User: The target here is ribosomal silencing factor RsfS from a bacterium of the PVC group, and its binding site poses a mixed problem. Much of the surface is greasy and aromatic, which calls for close nonpolar packing, yet those aromatic residues also carry polar groups, and acidic residues sit along the edge. A binder has to cover the grease without leaving the polar groups unsatisfied. These are the two starting chains.

Target, RsfS: MDVMMTAEEQARRIAQALEDCKGTDVKVYDVRGKSALADFYVVATGAAAPHLKALIAASQRAMKEAGVASYRTSGDPESGWIVVDYIDVIVHVFSPEARAYYALEKLWV
Starting binder, a nanobody: QVQLQESGGGLVQAGGSLRLSCAASGSSFSSLPIGWYRQAPGKQREFVAISLGGFILLAGSVKGRFTISRDNAKNTVYLQMNSLEPEDTAVYYCNVPQHGTNYWGQGTQVTVSA

Here is the predicted structure of the unmutated complex.
């Protein structure tokens, strides 16, 4: 069996949903062996707090359709960073300013 | 507006441990990204760790030695520092960015002697 509904497939499904919701600079990071928290991170930029909310909702709909409910959402749209933990995949949505400030992706390559 | 206060710094021998605390005021503590940064004399401030809810991230230089945790009941974030090395000597600051603005504490000195 080449691929089941794997963490990688979940991550790419979320990435597509974020792109469809007009998220920008959407990236998928394989963090197996680099993080104890998840297998993949999916990162996207939203233009403003309402857009960050919409991106999170899009990921939740995509994962509900795939049989995975969100377990934990943390962060505040007004702070510019929201995290959704789907166990095998963690989604990060940032405002442009927050994404540049934290620059966390450098730690995942 | 958030106010931050660090504590727990001090002098310790290499191989020792310290636990830093960052007490934060504000009604949205559990939703705030709270990070630790450090600055050694003559060097730029560098990232150490950040927490947002259950998500944590540590700098490569401290991975495996430091951990970060939260106590929402006390509005406090902790940085547990184990296996300390002289290179960890720095002033440690906690930080909360909010609405594009960074809030910093006063800093707490950590000194690791050989």
């Amino acid at each position: 069996m080449d691929v089941m509904m794997t963490a990688e497939e979940q991550a790419r499904r979320i990435a597509q949903a974020l792109e469809d919701c007009k998220g920008t600079d959407v990236k998928v990071y394989d963090v197996r062996g680099k993080s104890a928290l998840a297998d993949f991170y999916v990162v996207a930029t939203g233009a403003a707090a309402p857009h960050l909310k919409a991106l999170i909702a899009a990921s939740q709909r995509a994962m509900k359709e795939a049989g995975v409910a969100s377990y934990r959402t943390s962060g505040d749209p007004e702070s510019g960073w929201i995290v959704v933990d789907y166990i095998d995949v963690i989604v990060h949505v940032f405002s442009p300013e927050a994404r540049a400030y934290y620059a966390l992706e450098k730690l995942w390559v | 507006q958030v106010q931050l206060q660090e504590s727990g710094g001090g002098l310790v021998q290499a191989g020792g441990s310290l636990r830093l605390s960052c007490a934060a005021s504000g009604s949205s503590f559990s939703s705030l990204p709270i990070g630790w940064y450090r600055q050694a004399p003559g060097k730029q401030r560098e990232f150490v760790a950040i927490s947002l809810g259950g998500f944590i991230l540590l700098a490569g230089s401290v991975k495996g030695r430091f951990t970060i945790s939260r106590d929402n009941a006390k509005n406090t974030v902790y940085l547990q520092m184990n296996s300390l090395e002289p290179e960890d000597t720095a002033v440690y600051y906690c930080n909360v960015p909010q609405h594009g603005t960074n809030y910093w504490g006063q800093g707490t000195q950590v000194t690791v002697s050989a």

Which residues meet at the interface?

Model: Everything discussed here, structures and outcomes alike, is computed, and nothing has been measured. Residues are numbered sequentially along each chain, not by an antibody scheme.

In the starting model, the nanobody's CDR2 does much of the nonpolar work. Its Leu52 and Phe55 pack around target Trp81, Ile50 meets target Trp81 and Tyr102, and Leu57 lies against target Leu104, Leu107 and Trp108. From CDR1, binder Pro33 also packs on target Trp81 and Tyr102. In CDR3, binder Pro97 packs on target Tyr101 and Tyr102, while binder Asn95 and Asn102 hydrogen-bond to target Tyr101. Framework residue Lys63 reaches the backbone of target Lys34. This design is the first parent.

User: Step 1 combines p.Ser31Thr, p.Pro33Glu and p.Gly53Asn. What happens?

Model: In the parent, binder Ser31 only grazes target Gly75 and Asp76, Pro33 packs on target Trp81 and Tyr102, and Gly53 lightly touches target Ser74. Computed binding goes down by a large margin, so the parent stays. The model no longer places the binder reliably, which leaves no new contacts to read. A charged glutamate is probably a poor replacement for proline against two aromatic residues, but the three changes can't be separated.

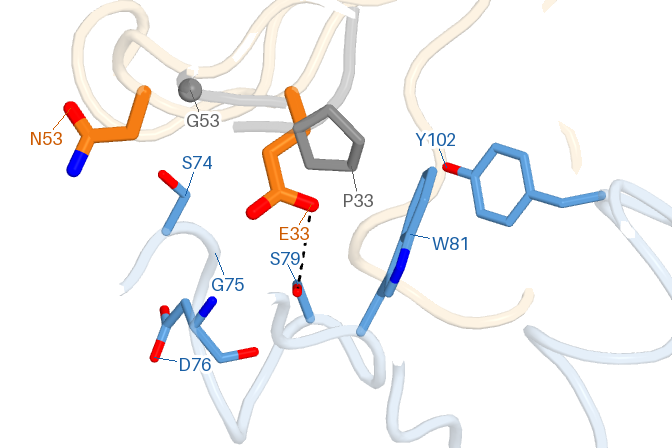
Close-up of p.Pro33Glu and p.Gly53Asn near target Ser74, Trp81 and Tyr102, with the old side chains gray, the new ones orange and the target's residues blue. Dashes in these pictures mark polar contacts in a single prediction; the text goes by what most predictions agree on, which may be fewer bonds.

User: Step 2 is p.Pro33Ala alone, in the same parent. How does it fare?

Model: The contact at stake is again binder Pro33 on target Trp81 and Tyr102. This change is disfavored by the calculation, and the parent is kept. No dependable placement emerges for the variant. Alanine is nonpolar too, but smaller, so it likely offers the two aromatic residues less surface.

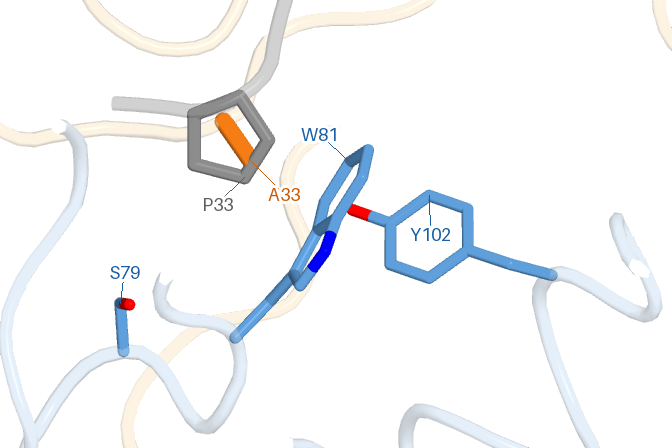
Close-up of p.Pro33Ala near target Ser79, Trp81 and Tyr102.

User: Step 3 moves to the end of CDR2 with p.Leu57Tyr. What does leucine do there, and what does tyrosine do?

Model: Binder Leu57 packs on target Leu104, Leu107 and Trp108. Replacing it with tyrosine is expected to reduce affinity, so leucine remains in the parent. The predicted complex loses its trustworthy arrangement. One plausible reason is size: the ring is bulkier than leucine and may not fit the same space.

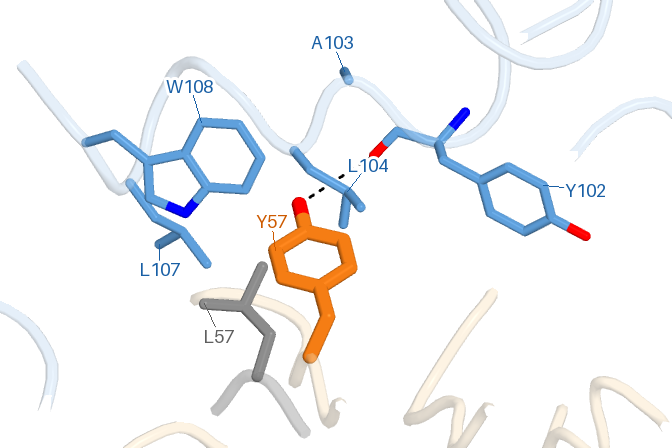
Close-up of p.Leu57Tyr near target Leu104, Leu107 and Trp108.

User: Step 4 returns to CDR1 with p.Pro33Lys. Does a long, positively charged side chain suit that position?

Model: The proline it replaces packs on target Trp81 and Tyr102. Computed binding falls sharply, and the parent is unchanged. The variant's own pose can't be relied on, so its contacts stay unknown. Lysine's charge is probably costly where the proline made nonpolar contact.

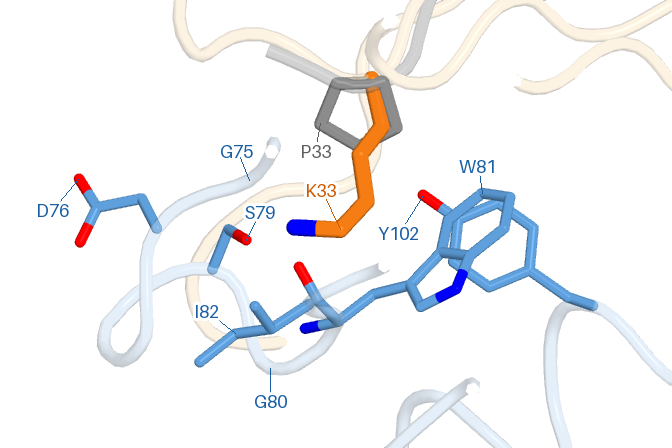
Close-up of p.Pro33Lys, laid onto the earlier design's pose, near target Asp76, Trp81 and Tyr102.

User: Step 5 is p.Leu52Ile, one greasy residue for another of the same size. What does the model say?

Model: Binder Leu52 packs on target Ser74, Gly75, Trp81 and Val83. The calculation strongly disfavors isoleucine, and leucine stays. The binder's placement becomes uncertain, so the contacts give no direct explanation. Since size and greasiness barely differ, the shape of the side chain is the likeliest cause.

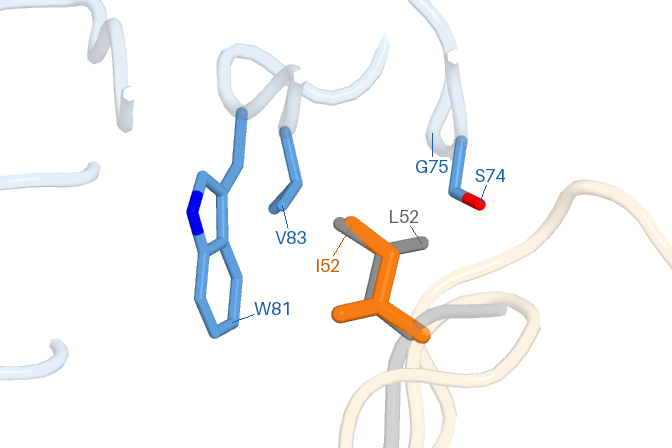
Close-up of p.Leu52Ile near target Ser74, Gly75, Trp81 and Val83.

User: Step 6 turns to CDR3 with p.Pro97Tyr. What changes around the target's tyrosines?

Model: Binder Pro97 packs on target Tyr101 and Tyr102. With tyrosine, computed binding goes up by a large margin, so p.Pro97Tyr is carried forward in a new parent. Binder Tyr97 keeps both contacts and adds target Ala98. Nearby, the side chain of binder His99 gains a hydrogen bond to the backbone of target Glu78. The larger aromatic side chain probably covers more of this surface.

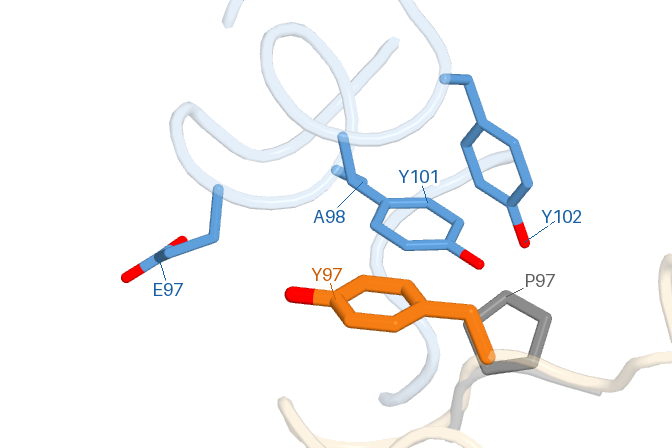
Close-up of p.Pro97Tyr near target Ala98, Tyr101 and Tyr102.

User: Step 7 puts three CDR2 changes into that parent: p.Gly53Asn, p.Phe55Met and p.Leu57Tyr. What is the result?

Model: Binder Gly53 lightly touches target Ser74. Phe55 packs on target Leu37, Tyr41, Trp81 and His92, and Leu57 on target Leu104, Leu107 and Trp108. The trio is expected to reduce affinity severely, and the parent stands. No reliable pose remains. Losing the aromatic ring at position 55 may hurt, and tyrosine at 57 was already unfavorable alone in the earlier parent, but the shares can't be divided.

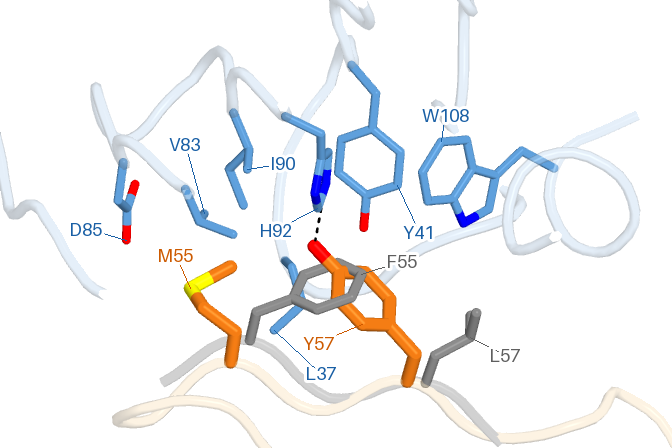
Close-up of p.Phe55Met and p.Leu57Tyr near target Leu37, Tyr41, His92 and Trp108.

User: Step 8 stays in CDR2 with p.Ile50Phe, p.Phe55Ile and p.Leu58Ile. All three new residues are nonpolar. Is that enough?

Model: In the parent, binder Ile50 packs on target Trp81 and Tyr102, Phe55 fills the space among target Leu37, Tyr41, Trp81 and His92, and Leu58 only brushes target Leu107. Computed binding drops far below the parent, which is retained. The model can't settle on a placement. Greasiness is preserved throughout, so altered size and shape are the likelier trouble, though no single change can be blamed.

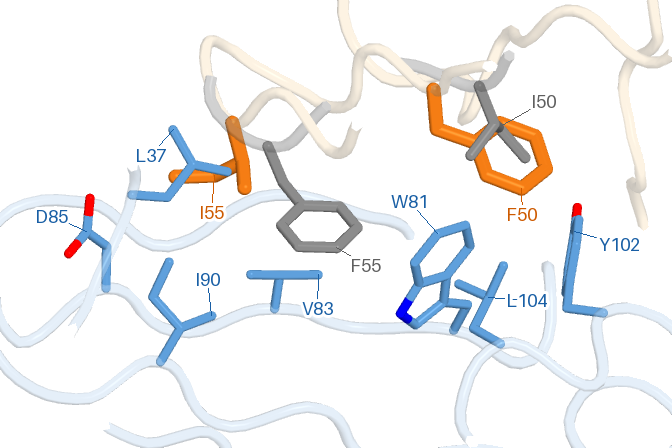
Close-up of p.Ile50Phe and p.Phe55Ile near target Leu37, Trp81, Tyr102 and Leu104.

User: Step 9 combines p.Ser31Gly, p.Tyr97Ile and p.His99Tyr. What do these do to CDR1 and CDR3?

Model: The parent has binder Ser31 packing on target Gly75, Tyr97 on target Ala98, Tyr101 and Tyr102, and His99 on target Glu78, where its side chain also hydrogen-bonds to the backbone. The combination is heavily disfavored by the calculation, so none of it is kept. Here the contacts can be read. Gly31 pairs backbone to backbone with target Asp76, Ile97 still packs on both target tyrosines but loses Ala98, and Tyr99 packs on Glu78 without the hydrogen bond. Binder Phe47 and Phe55 even gain contacts, with target Leu104 and Val83. The losses in CDR3 point the right way but seem small for so large a drop.

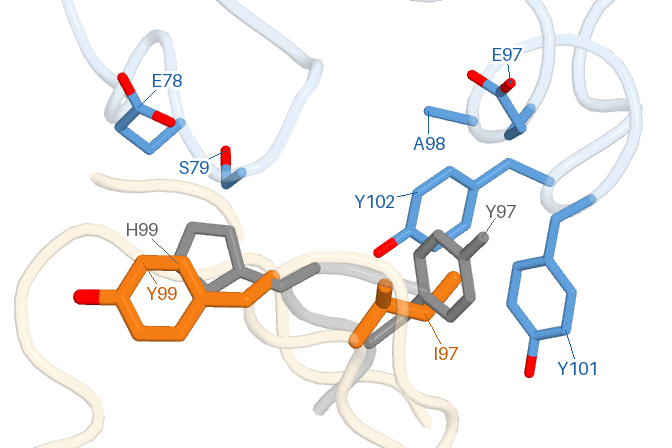
Close-up of p.Tyr97Ile and p.His99Tyr near target Glu78, Ala98, Tyr101 and Tyr102.

User: Step 10 is p.His99Lys alone. How does lysine behave beside the target's glutamate?

Model: Binder His99 packs on target Glu78 and hydrogen-bonds to its backbone. Computed binding stays essentially level, and the parent keeps histidine. Lys99 forms a salt bridge with Glu78 instead. The new charge pairing probably just about repays the contacts given up.

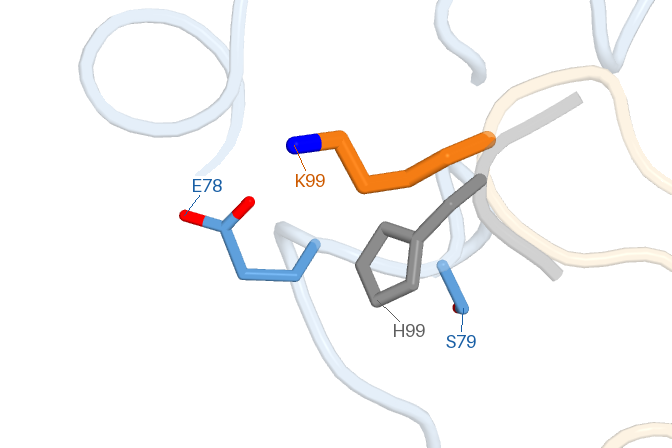
Close-up of p.His99Lys near target Glu78 and Ser79.

User: Step 11 is p.Leu58Phe. Does a larger ring matter here?

Model: Binder Leu58 makes only a marginal contact with target Leu107. The calculation finds almost no difference, so the parent is unchanged. Phe58 has no lasting contact with the target, and binder Tyr97 loses its packing on target Ala98. A position this peripheral probably has little influence.

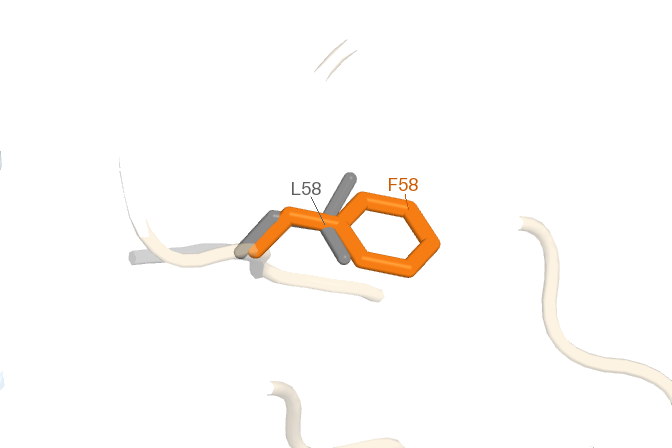
Close-up of p.Leu58Phe, with no target residue close enough to be drawn.

User: Step 12 is p.Gly54Ala, which adds a single methyl group. Is it felt?

Model: Binder Gly54 sits lightly against target Leu37 and Ser74. Predicted affinity is practically unmoved, and glycine stays. Ala54 makes similarly slight contacts, now including target Arg72, while binder Phe55 picks up packing on target Val83. So small a group likely changes too little to matter.

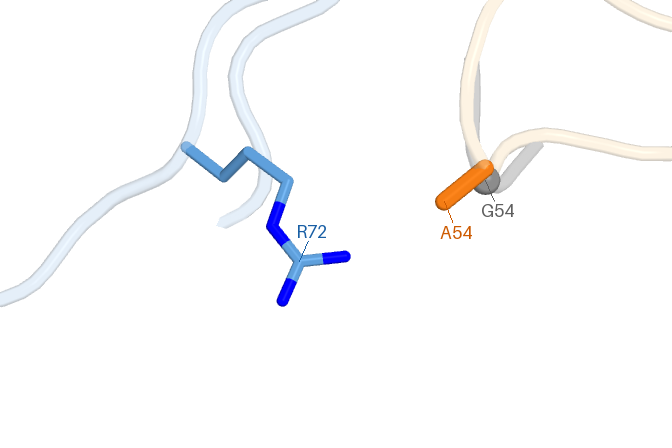
Close-up of p.Gly54Ala near target Arg72.

User: Step 13 is p.Asn102Tyr, at the far end of CDR3. What does asparagine contribute?

Model: Binder Asn102 both packs on and hydrogen-bonds to target Tyr101. With tyrosine there, computed binding goes down, and the parent is retained. Tyr102 of the binder still packs on target Tyr101, but the hydrogen bond is gone, as is the one from binder His99 to the backbone of target Glu78. The lost polar contacts are the likely reason.

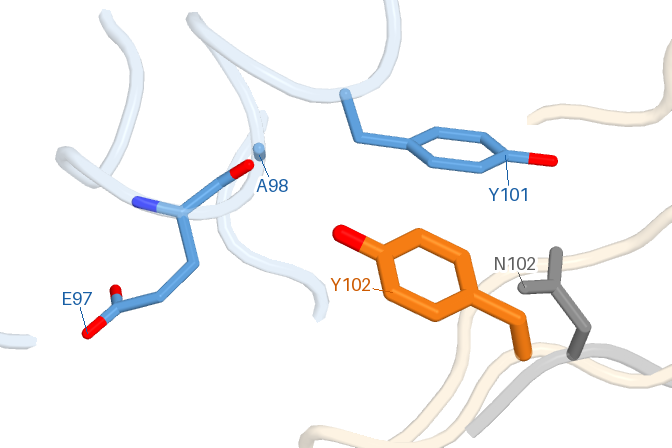
Close-up of p.Asn102Tyr near target Glu97, Ala98 and Tyr101.

User: Step 14 is p.Ser31Phe in CDR1. Does phenylalanine find a partner?

Model: Binder Ser31 packs on target Gly75. The change is expected to reduce affinity, so serine remains. Phe31 makes only faint contact with target Gly75 and Asp76. A large greasy ring with so little to cover it is probably a poor trade for a small polar residue.

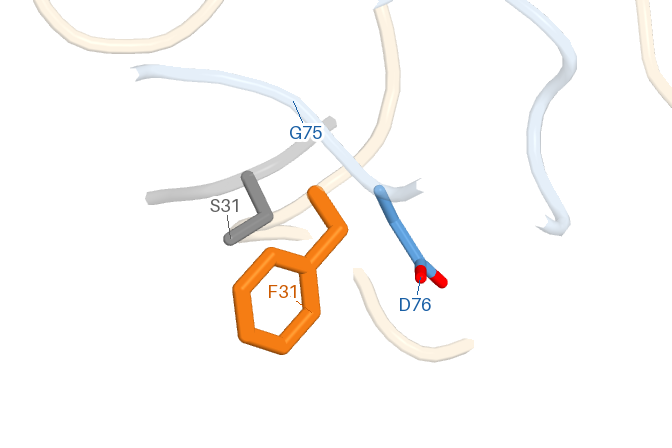
Close-up of p.Ser31Phe near target Gly75 and Asp76.

User: Step 15 is p.Tyr97Asn. What if position 97 is polar and smaller?

Model: Binder Tyr97 packs on target Ala98, Tyr101 and Tyr102. The calculation disfavors asparagine, and tyrosine stays in the parent. Asn97 keeps only the packing on Tyr101. Its smaller, polar side chain likely can't replace the surface an aromatic ring provides.

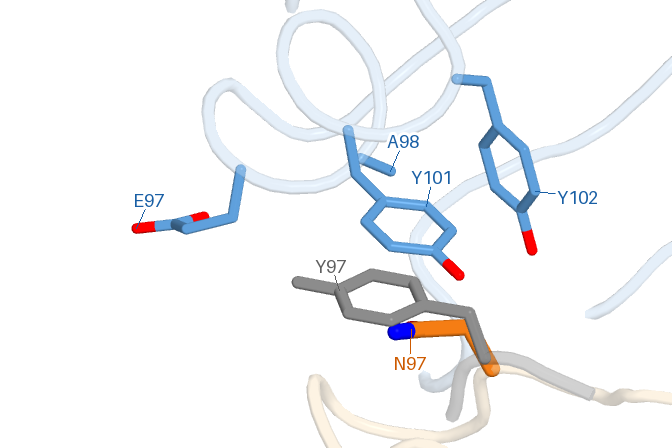
Close-up of p.Tyr97Asn near target Ala98, Tyr101 and Tyr102.

User: Step 16 joins p.Pro33Ser, p.Leu52Pro and p.Tyr97His. How does the trio do?

Model: These replace binder Pro33 on target Trp81 and Tyr102, Leu52 on target Ser74, Gly75, Trp81 and Val83, and Tyr97 on target Ala98, Tyr101 and Tyr102. Computed binding collapses relative to the parent, which stays. The binder has no dependable position in the model. Three packing residues change at once, and the likely loss of nonpolar surface can't be assigned to any one of them.

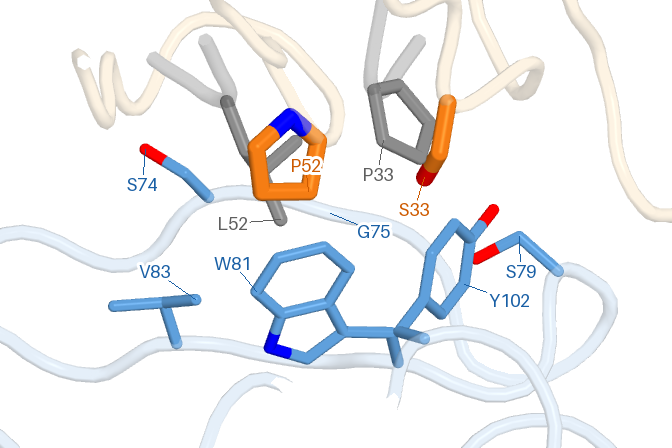
Close-up of p.Pro33Ser and p.Leu52Pro near target Ser74, Trp81, Val83 and Tyr102.

User: Step 17 revisits CDR2 with p.Leu57Gln. What does a polar side chain do among the target's leucines and tryptophan?

Model: Binder Leu57 packs on target Leu104, Leu107 and Trp108. Glutamine is strongly favored by the calculation, and p.Leu57Gln joins p.Pro97Tyr in the new parent. Gln57 still packs on Leu107 and Trp108 and adds a hydrogen bond to Trp108. Binder Phe47 and Ile50 now pack on target Leu104, which Gln57 no longer touches. Glutamine is close to leucine in size, so it can plausibly keep much of the packing while serving a polar need.

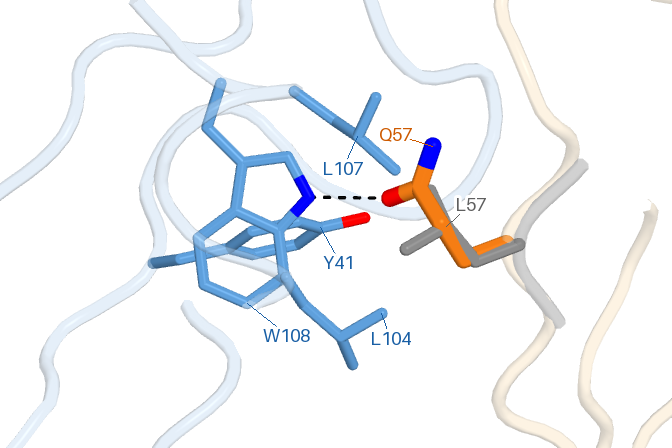
Close-up of p.Leu57Gln near target Leu104, Leu107 and Trp108.

User: Step 18 changes three CDR3 residues together: p.His99Lys, p.Gly100Asn and p.Asn102Glu. What comes of it?

Model: In the parent, binder His99 packs on target Glu78 and hydrogen-bonds to its backbone, Gly100 has no steady contact, and Asn102 packs on and hydrogen-bonds to target Tyr101. Computed binding goes up clearly, and all three changes are carried forward. Asn100 now packs on target Glu97, and Glu102 preserves both interactions with Tyr101. Lys99, however, only skims target Glu78 and Ser79. The added Asn100 contact may help, but the contacts don't settle which change matters.

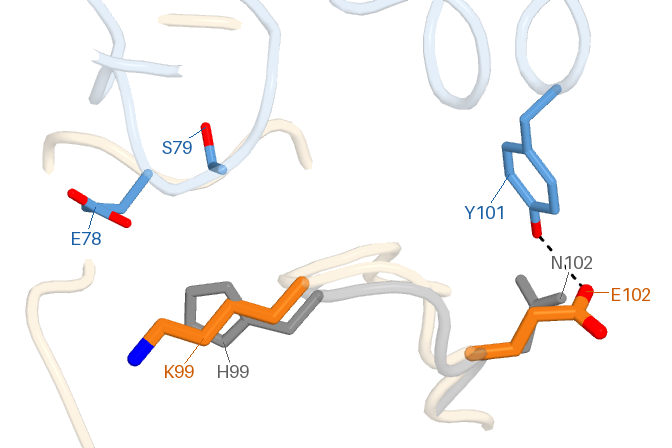
Close-up of p.His99Lys and p.Asn102Glu near target Glu78, Ser79 and Tyr101.

User: Step 19 tests p.Tyr97Glu in this newest parent. What does tyrosine hold, and what does glutamate keep?

Model: Binder Tyr97 packs on target Ala98, Tyr101 and Tyr102, and its backbone hydrogen-bonds to Tyr102. Glutamate is expected to reduce affinity, so the parent stays. Glu97 of the binder keeps the backbone hydrogen bond but packs only on Tyr101. Binder Asn100 also loses its packing on target Glu97, and binder Glu102 its hydrogen bond to Tyr101. A charged side chain without a ring is probably a poor match for this aromatic surface.

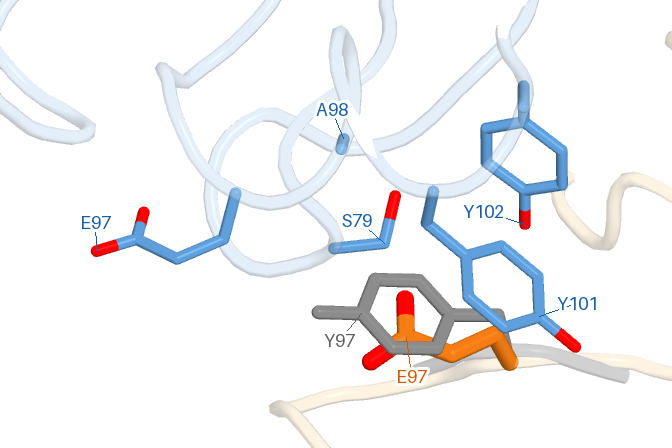
Close-up of p.Tyr97Glu near target Glu97, Ala98, Tyr101 and Tyr102.

User: That was the last step. Which design is best overall, and what does this target want from a binder?

Model: The best is the parent from step 18, which carries p.Pro97Tyr, p.Leu57Gln, p.His99Lys, p.Gly100Asn and p.Asn102Glu. Its computed binding is far above the start's.

Final binder: QVQLQESGGGLVQAGGSLRLSCAASGSSFSSLPIGWYRQAPGKQREFVAISLGGFIQLAGSVKGRFTISRDNAKNTVYLQMNSLEPEDTAVYYCNVYQKNTEYWGQGTQVTVSA

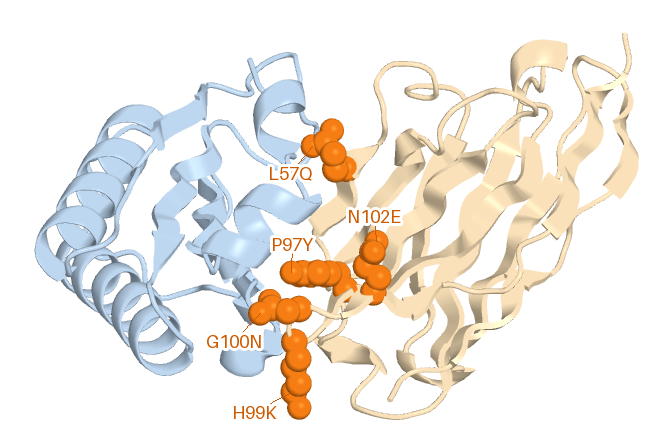
The whole final complex, with the target pale blue, the binder pale orange and the side chains that differ from the start shown as orange spheres.

The predictions favor a nonpolar core with polar contacts placed around it. At binder position 97, they favor tyrosine, whose large aromatic side chain covers target Ala98, Tyr101 and Tyr102. Proline, asparagine and glutamate all do worse there. Isoleucine and histidine appear only in losing combinations, so their own effects are unknown.

Position 33 favors proline against target Trp81 and Tyr102. Alanine and lysine are each disfavored alone, while serine and glutamate were tried only alongside other changes. Position 52 favors leucine, and even isoleucine is costly. Ile50 and Phe55 also pack in the core, but their replacements were never tested alone.

Position 57 wants a side chain that can pack and hydrogen-bond without too much bulk: glutamine does far better than leucine, and tyrosine does worse. Position 102 should keep its hydrogen bond to target Tyr101, as asparagine and glutamate do and tyrosine does not. Near the acidic residues, lysine at 99 is neutral alone, and the gain at step 18 belongs to three changes together.

What to avoid, then, is charge or lost surface at positions 33 and 97, a bulky ring at 57, and a large greasy residue at 31, where there is little to cover it. Positions 54 and 58 tolerate the single changes tried, so they promise little gain. Whether any of these designs truly binds remains unknown.